# Redesigning a minibinder for a PqqD family protein

The surface this binder covers is an exposed β-strand, the helices beside it and a few nearby loop residues. It belongs to a PqqD family protein from Bacillota, and the 73-residue minibinder lays its own first strand alongside the target's. Every structure and binding outcome described here is computed rather than measured.

Target sequence: MKKMEKSIKIVRQDNGAVVFDKSTGIYFQTNDVGVYILECLSKDIDIKSIIEKIVSEFGINIKQAESDVKEFIKSLREVGLY

Starting binder: MLIVFIVNSSEKAAEIGKKAYDALMKGEISEEELKEFLLNELDKADGVDELEVIVFIDGKKMRFLLRKRNKNN

Modelled complex:
């Protein structure tokens, strides 16, 4: 049932995580904000709710959170990870 | 602030990306020094001749397509 377990492995590091996607063979590194977004996506939380959660969790300006979430998702799609 | 380093599907390339990410987060290099740092690490690495890194810092996207400089050419 856990969608991330099918293709994505997250290994926590000092300042974020290394993420390995088995289906594409891509490695990437991200910070705590990126990890939080990935976990929300794995739980099928909609983009609008993710933005609100990021604002609440990290104290990020809502316009910046919206931009970050949308660019992150766009980038995942660009490289075939989502 | 969102920071993402996406590297190509080589374990050795991922090690270089991690070194660059760690240096950036520690303040040892700046965003402007990132390309040269990646090139220097690529030049030193065995078993990897090119590196593709996509970096996102706070909505700013950078893409580096790098080739080893000090191999036989």
């Amino acid at each position: 049932m856990k969608k991330m377990e099918k293709s994505i492995k997250i290994v926590r590091q000092d300042n974020g995580a290394v993420v390995f996607d088995k289906s594409t063979g891509i490695y990437f590194q991200t910070n705590d904000v990126g990890v939080y977004i990935l976990e929300c996506l794995s739980k099928d939380i909609d983009i609008k709710s993710i933005i609100e959660k990021i604002v609440s969790e990290f104290g990020i300006n809502i316009k910046q959170a919206e931009s970050d979430v949308k660019e992150f998702i766009k980038s995942l799609r660009e490289v075939g990870l989502y | 602030m969102l920071i993402v380093f996406i590297v190509n599907s080589s374990e050795k390339a991922a090690e270089i990306g991690k070194k660059a990410y760690d240096a950036l987060m520690k303040g040892e290099i700046s965003e402007e020094e990132l390309k040269e740092f990646l090139l220097n690490e690529l030049d030193k690495a065995d078993g990897v001749d090119e590196l593709e890194v996509i970096v996102f810092i706070d909505g700013k996207k950078m893409r580096f397509l790098l080739r080893k400089r000090n191999k036989n050419n």

Each mutant is compared with the parent sequence, the best design up to that point.

## I3->K

Binder I3, in the first strand, hydrogen-bonds to target T30 and N31 through backbone atoms. Would I3->K be a step backward?

Prediction: No, more like standing still. Lysine keeps those bonds and also rests against N31. Backbone bonding probably depends little on this side chain.

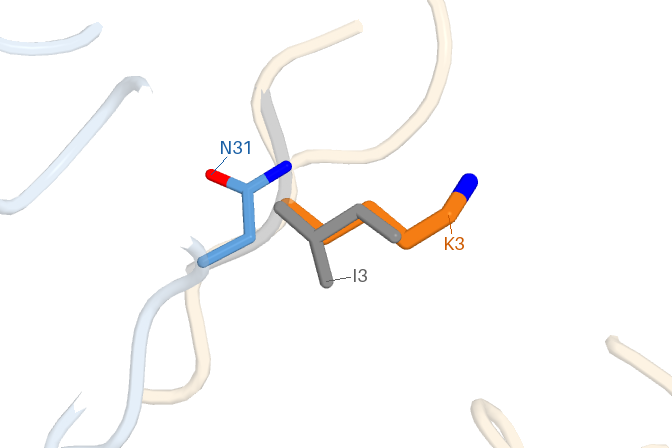
I3->K near target N31, with the old side chain gray, the new one orange and target residues blue. Here and below, any dashes link polar atoms that lie close in one sampled model; the text goes by what most predictions agree on, which may be fewer bonds.

## D58->N

Binder D58, in a loop, hydrogen-bonds to target Q64 and lies near the like charge of target D68. Does D58->N compromise recognition?

Prediction: No, recognition is unaffected. Asparagine removes the charge but only grazes Q64, so relief from repulsion may offset the lost bond.

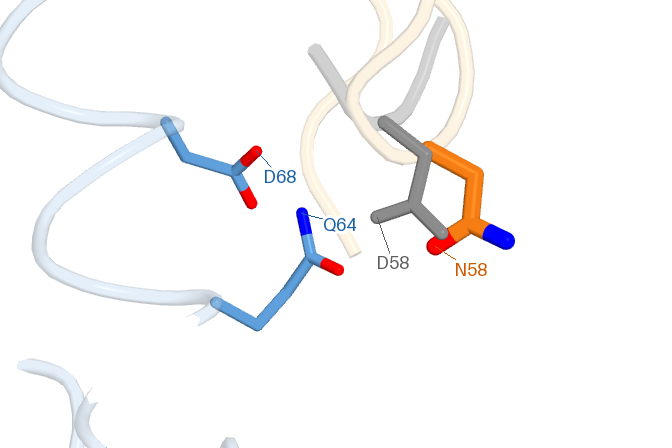
D58->N with target Q64 and D68.

## V4->M + D58->Y

Binder V4, in the first strand, leans on target F72, while binder D58 bonds to target Q64. Is V4->M + D58->Y an upgrade?

Prediction: No, it's a sideways move. Methionine reaches target S75 as well as F72, and tyrosine finds no lasting partner. Both seem tolerated, though opposing effects could cancel.

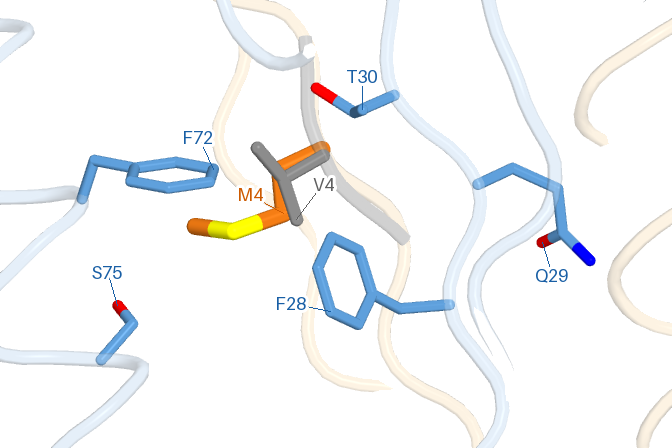
V4->M with target F28, Q29, T30, F72 and S75.

## V4->K + Y21->S

Binder V4 touches target F72. Binder Y21, in the first helix, lies against target Q29 and T30 and bonds to the backbone of N15 and T30. True or false: V4->K + Y21->S would boost predicted affinity.

Prediction: False; affinity falls steeply. The mutant cannot be placed reliably on the target. Burying a charge beside F72 or shrinking the helix's contact could be responsible, and the pair cannot tell us which.

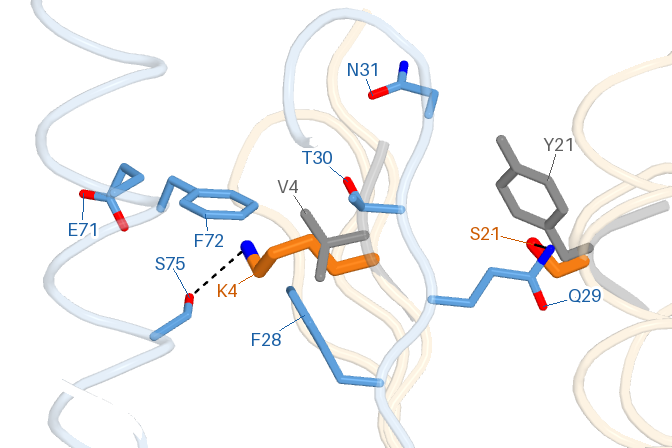
V4->K + Y21->S with target F28, Q29, T30, N31, E71, F72 and S75.

## F5->Q

Binder F5 pairs its backbone with target Q29, midway along the strand. Would F5->Q set the binder back?

Prediction: Yes, binding worsens. Glutamine loses that pairing and instead meets target F28 and S75, while binder L2 now pairs with target N31. The strand appears to slip out of register, perhaps because a hydrophobic side chain held it in place.

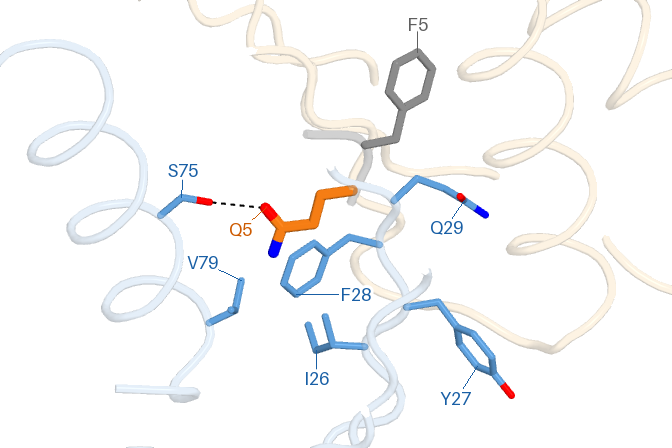
F5->Q with target I26, Y27, F28, Q29, S75 and V79.

## F5->I

Binder F5 again starts with its backbone bonded to target Q29. Does F5->I compromise recognition?

Prediction: No, recognition holds steady. Isoleucine preserves the pairing. It is hydrophobic and well suited to strands, which suggests that an aromatic ring is optional here.

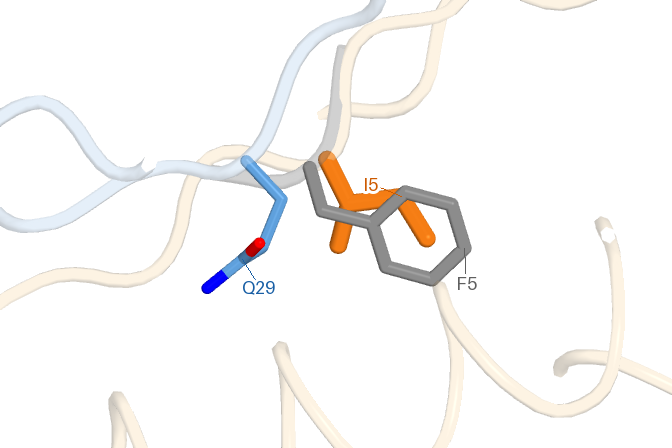
F5->I with target Q29.

## V4->Q

The parent's V4 sits against the ring of target F72. Is V4->Q an upgrade?

Prediction: No, it's an even trade. Glutamine gives up F72, touches target F28 and hydrogen-bonds to target S75. That polar partner may compensate for lost hydrophobic contact.

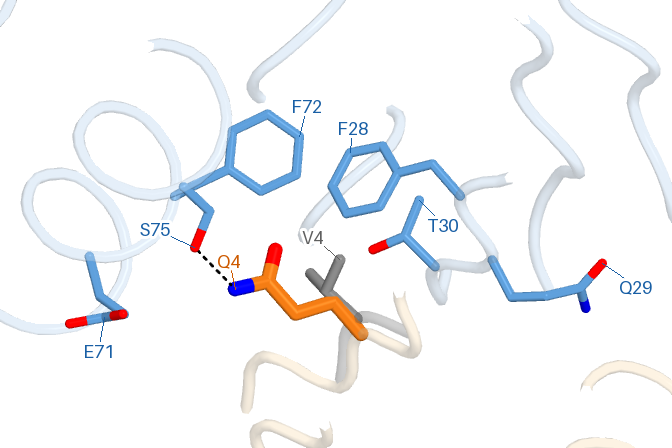
V4->Q with target F28, Q29, T30, E71, F72 and S75.

## D58->A

Binder D58 has both its bond to target Q64 and its acidic neighbor, target D68. True or false: D58->A would raise predicted affinity.

Prediction: False; affinity stays level. Alanine only brushes those residues. Taken with asparagine and tyrosine, this suggests that position 58 contributes little overall.

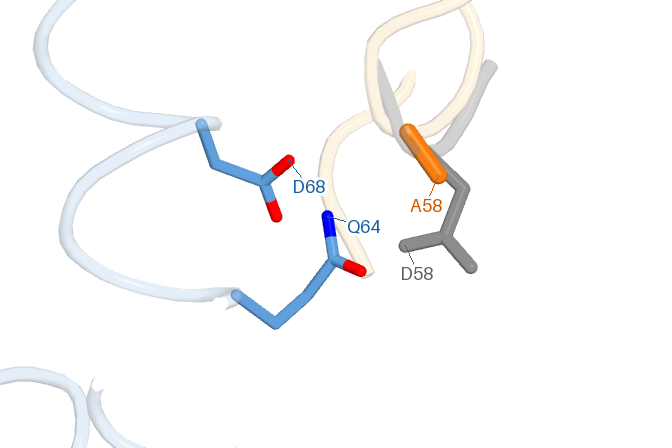
D58->A with target Q64 and D68.

## N8->Y + S9->G

Binder N8 ends the first strand without a steady target contact, and binder S9, in the following loop, skims target G25. Would N8->Y + S9->G be a step backward?

Prediction: No, a step forward. Tyrosine covers the hydrophobic target residues I26 and V79, and glycine forms a backbone bond with G25, possibly helped by its flexibility. Elsewhere, binder D22 gains a bond to target N15. The interface lengthens, though neither substitution can be credited alone. Both enter the parent sequence.

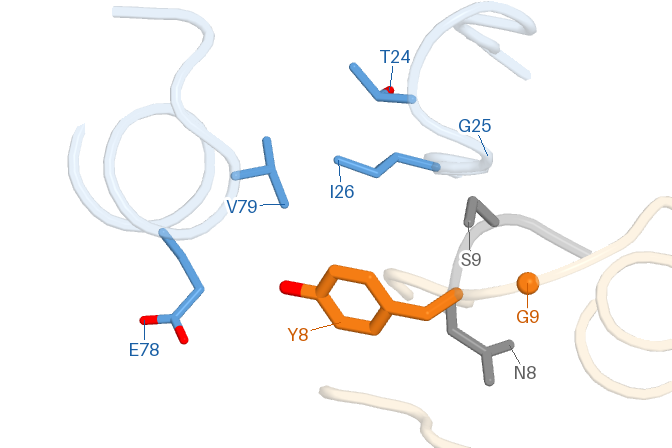
N8->Y + S9->G with target T24, G25, I26, E78 and V79.

## F5->W

In the new parent, binder F5 still pairs with target Q29. Does F5->W compromise recognition?

Prediction: Yes, recognition is badly compromised. Tryptophan keeps the pairing and presses against Q29, but binder Y21 and D22 lose contacts with target N15. The larger ring may displace the binder's helix, which would make size as important here as hydrophobicity.

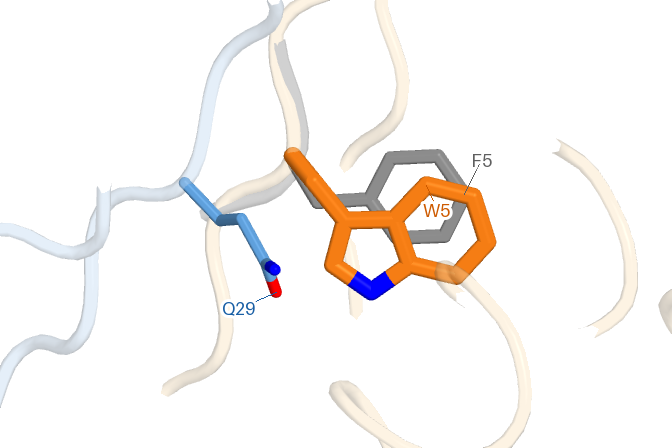
F5->W with target Q29.

## M1->F

Binder M1, at the start of the chain, makes a backbone hydrogen bond to target N31. Is M1->F an upgrade?

Prediction: No, it's a large downgrade. That bond survives, but binder L2, V4 and I54 lose contact with target E71, S75 and E78, respectively, while binder F56 picks up E71. The binder may sit differently against that helix, though these changes do not readily explain so large a loss.

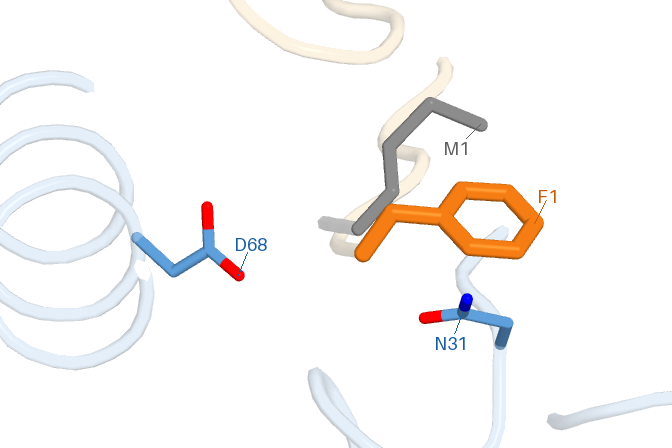
M1->F with target N31 and D68.

## S10->F

Binder S10, in the loop after the first strand, lightly touches target Y27. True or false: S10->F would boost predicted affinity.

Prediction: False; affinity is about the same. Phenylalanine settles against target T24 and G25, while other contacts come and go. These small residues probably offer a ring little to bury itself against.

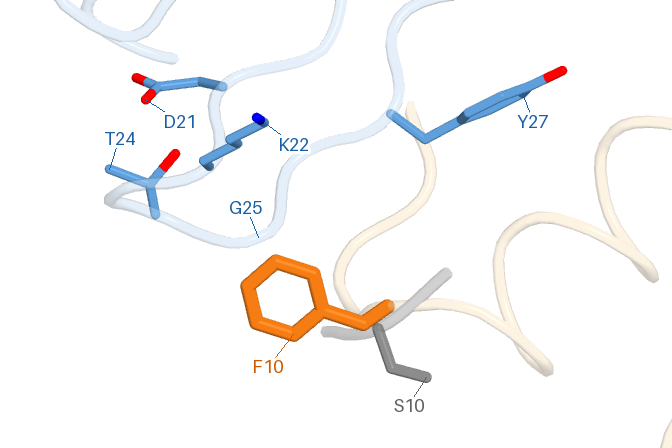
S10->F with target D21, K22, T24, G25 and Y27.

## V4->E + I6->H

Binder V4 now touches target F28, F72 and S75. Binder I6, on the same face of the strand, touches target F28, S75, E78 and V79. Would V4->E + I6->H be a step backward?

Prediction: Yes, binding worsens greatly. Glutamate bonds to S75 but puts a charge against F28 and F72, and histidine retains only F28 and V79. Binder G9 also loses its bond to target G25. Making this hydrophobic face polar is the likely cost, although either substitution could dominate.

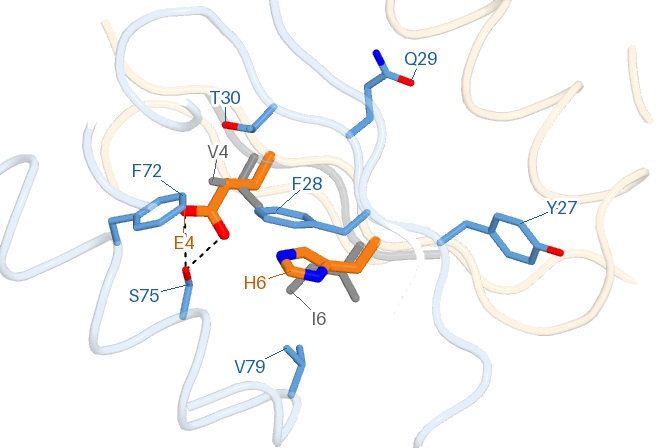
V4->E + I6->H with target Y27, F28, Q29, T30, F72, S75 and V79.

## D22->P + M25->L

In the binder's first helix, D22 hydrogen-bonds to target N15 and M25 rests against it. Does D22->P + M25->L compromise recognition?

Prediction: Yes, recognition suffers. Leucine still touches N15, but proline has no stable partner, and binder Y21 loses contacts with target N15 and T30. Proline may distort the helix, though its effect cannot be separated from leucine's.

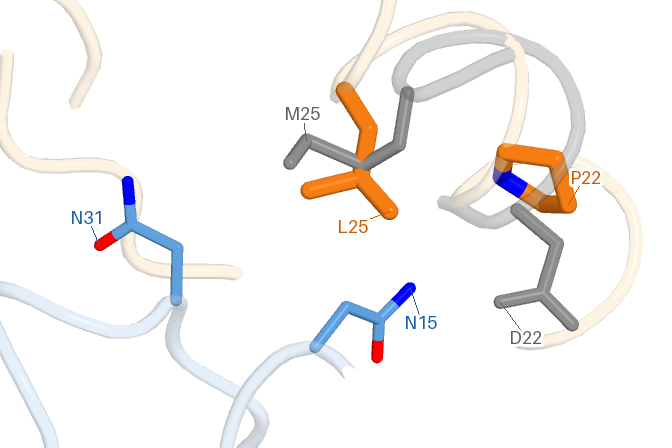
D22->P + M25->L with target N15 and N31.

## Y21->K

Binder Y21 spreads across target N15, Q29, T30 and N31, bonding to the backbone of all but Q29. Is Y21->K an upgrade?

Prediction: Yes, it's an upgrade. Lysine lies against Q29 alone, but new hydrogen bonds involving backbone atoms link binder E11 to target Y27, and binder A14 and K18 to Q29. A long, slender side chain may let the helix settle closer while still reaching the target. K21 joins the parent sequence.

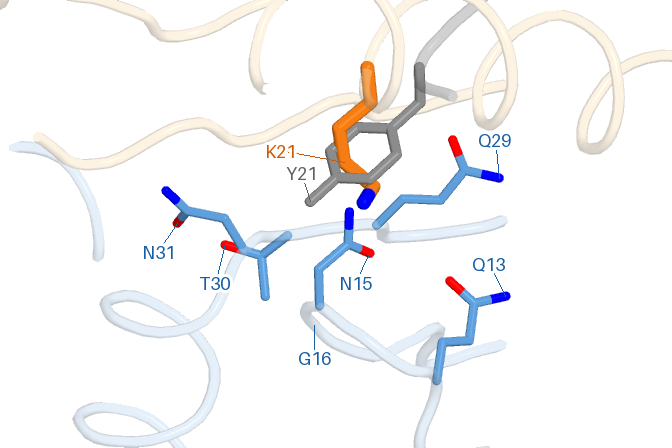
Y21->K with target Q13, N15, G16, Q29, T30 and N31.

## K21->D

The newly adopted binder K21 lies along target Q29. True or false: K21->D would boost predicted affinity.

Prediction: False; affinity drops sharply. Aspartate hardly reaches Q29, binder K18 loses its bond to that residue, and binder D22 loses its bond to target N15. Short length, negative charge and a poor fit to helices could all contribute.

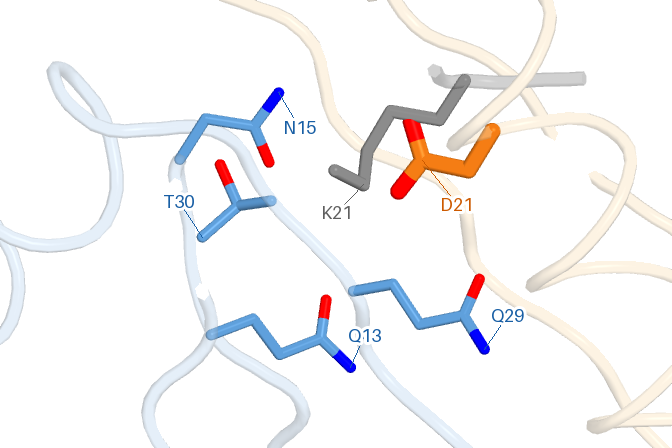
K21->D with target Q13, N15, Q29 and T30.

## V4->F

Binder V4 remains against target F28, F72 and S75. Would V4->F be a step backward?

Prediction: No, binding moves forward. Phenylalanine keeps those neighbors and adds target T30. Nearby, binder F56 meets target D68 and E71, and binder K61 forms a salt bridge with E71. A ring probably fills this aromatic-lined space better than valine, methionine or glutamine does. F4 is carried forward.

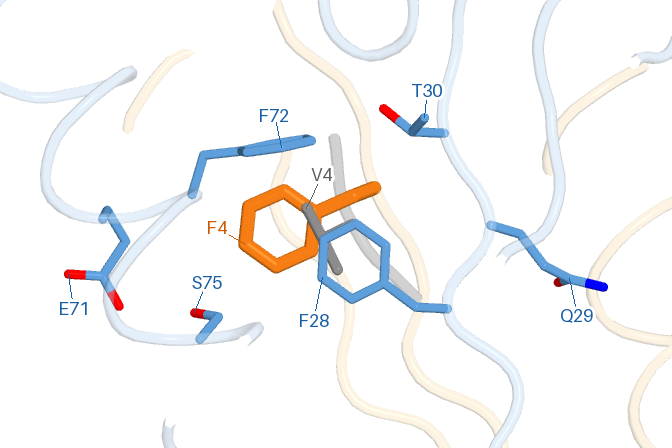
V4->F with target F28, Q29, T30, E71, F72 and S75.

## F56->Y

Binder F56, in the second strand, rests against target D68 and E71. Does F56->Y compromise recognition?

Prediction: No, recognition is essentially unchanged. Tyrosine keeps both contacts and adds a hydrogen bond to D68. That bond may merely replace bonds to water, and the parent keeps F56.

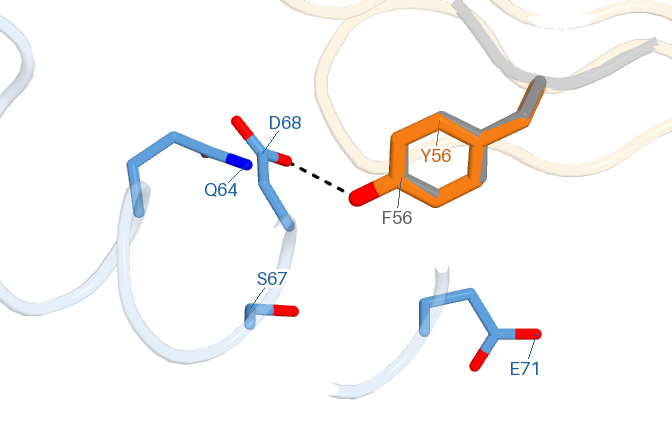
F56->Y with target Q64, S67, D68 and E71.

## The resulting design

The best design combines V4->F, N8->Y, S9->G and Y21->K. It is predicted to bind far better than the starting binder, and its interface is modelled with confidence.

Final binder: MLIFFIVYGSEKAAEIGKKAKDALMKGEISEEELKEFLLNELDKADGVDELEVIVFIDGKKMRFLLRKRNKNN

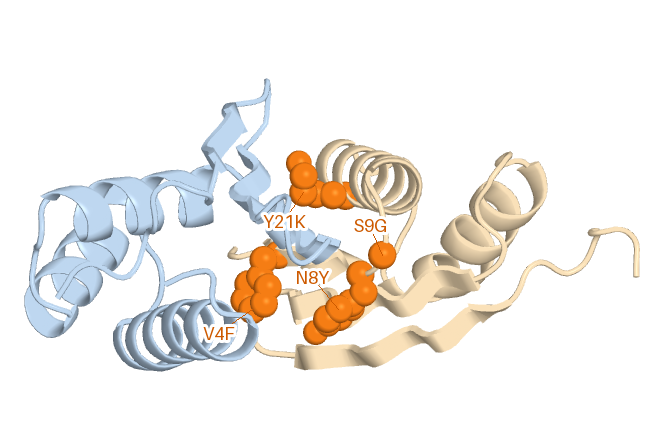
The whole final complex, with the target pale blue, the binder pale orange and side chains that differ from the start as orange spheres.

## What this target wants

The predictions favor a binder strand held in register, with positions 3, 5, 7 and 9 pairing with target N31, Q29, Y27 and G25. One face of that strand should be hydrophobic: leucine at 2 against target V33 and F72, phenylalanine at 4 between F28 and F72, and isoleucine at 6 against F28 and V79. Tyrosine at 8 and glycine at 9, favored as a pair, extend the interface over I26 and G25.

At binder position 5, the predictions favor phenylalanine or isoleucine over polar glutamine or bulky tryptophan. In the helix, they favor lysine at 21 against target Q29, over tyrosine and especially aspartate. The side chains at binder positions 3, 10 and 58 appear more forgiving, and 56 accepts phenylalanine or tyrosine.

Phenylalanine at binder position 1 is best avoided. Charge at 4, serine at 21, histidine at 6, and proline at 22 with leucine at 25 also call for caution, though each appears only in a double mutant. Finally, an added hydrogen bond does not by itself promise stronger predicted binding, so judge each substitution by how the whole binder sits on the target.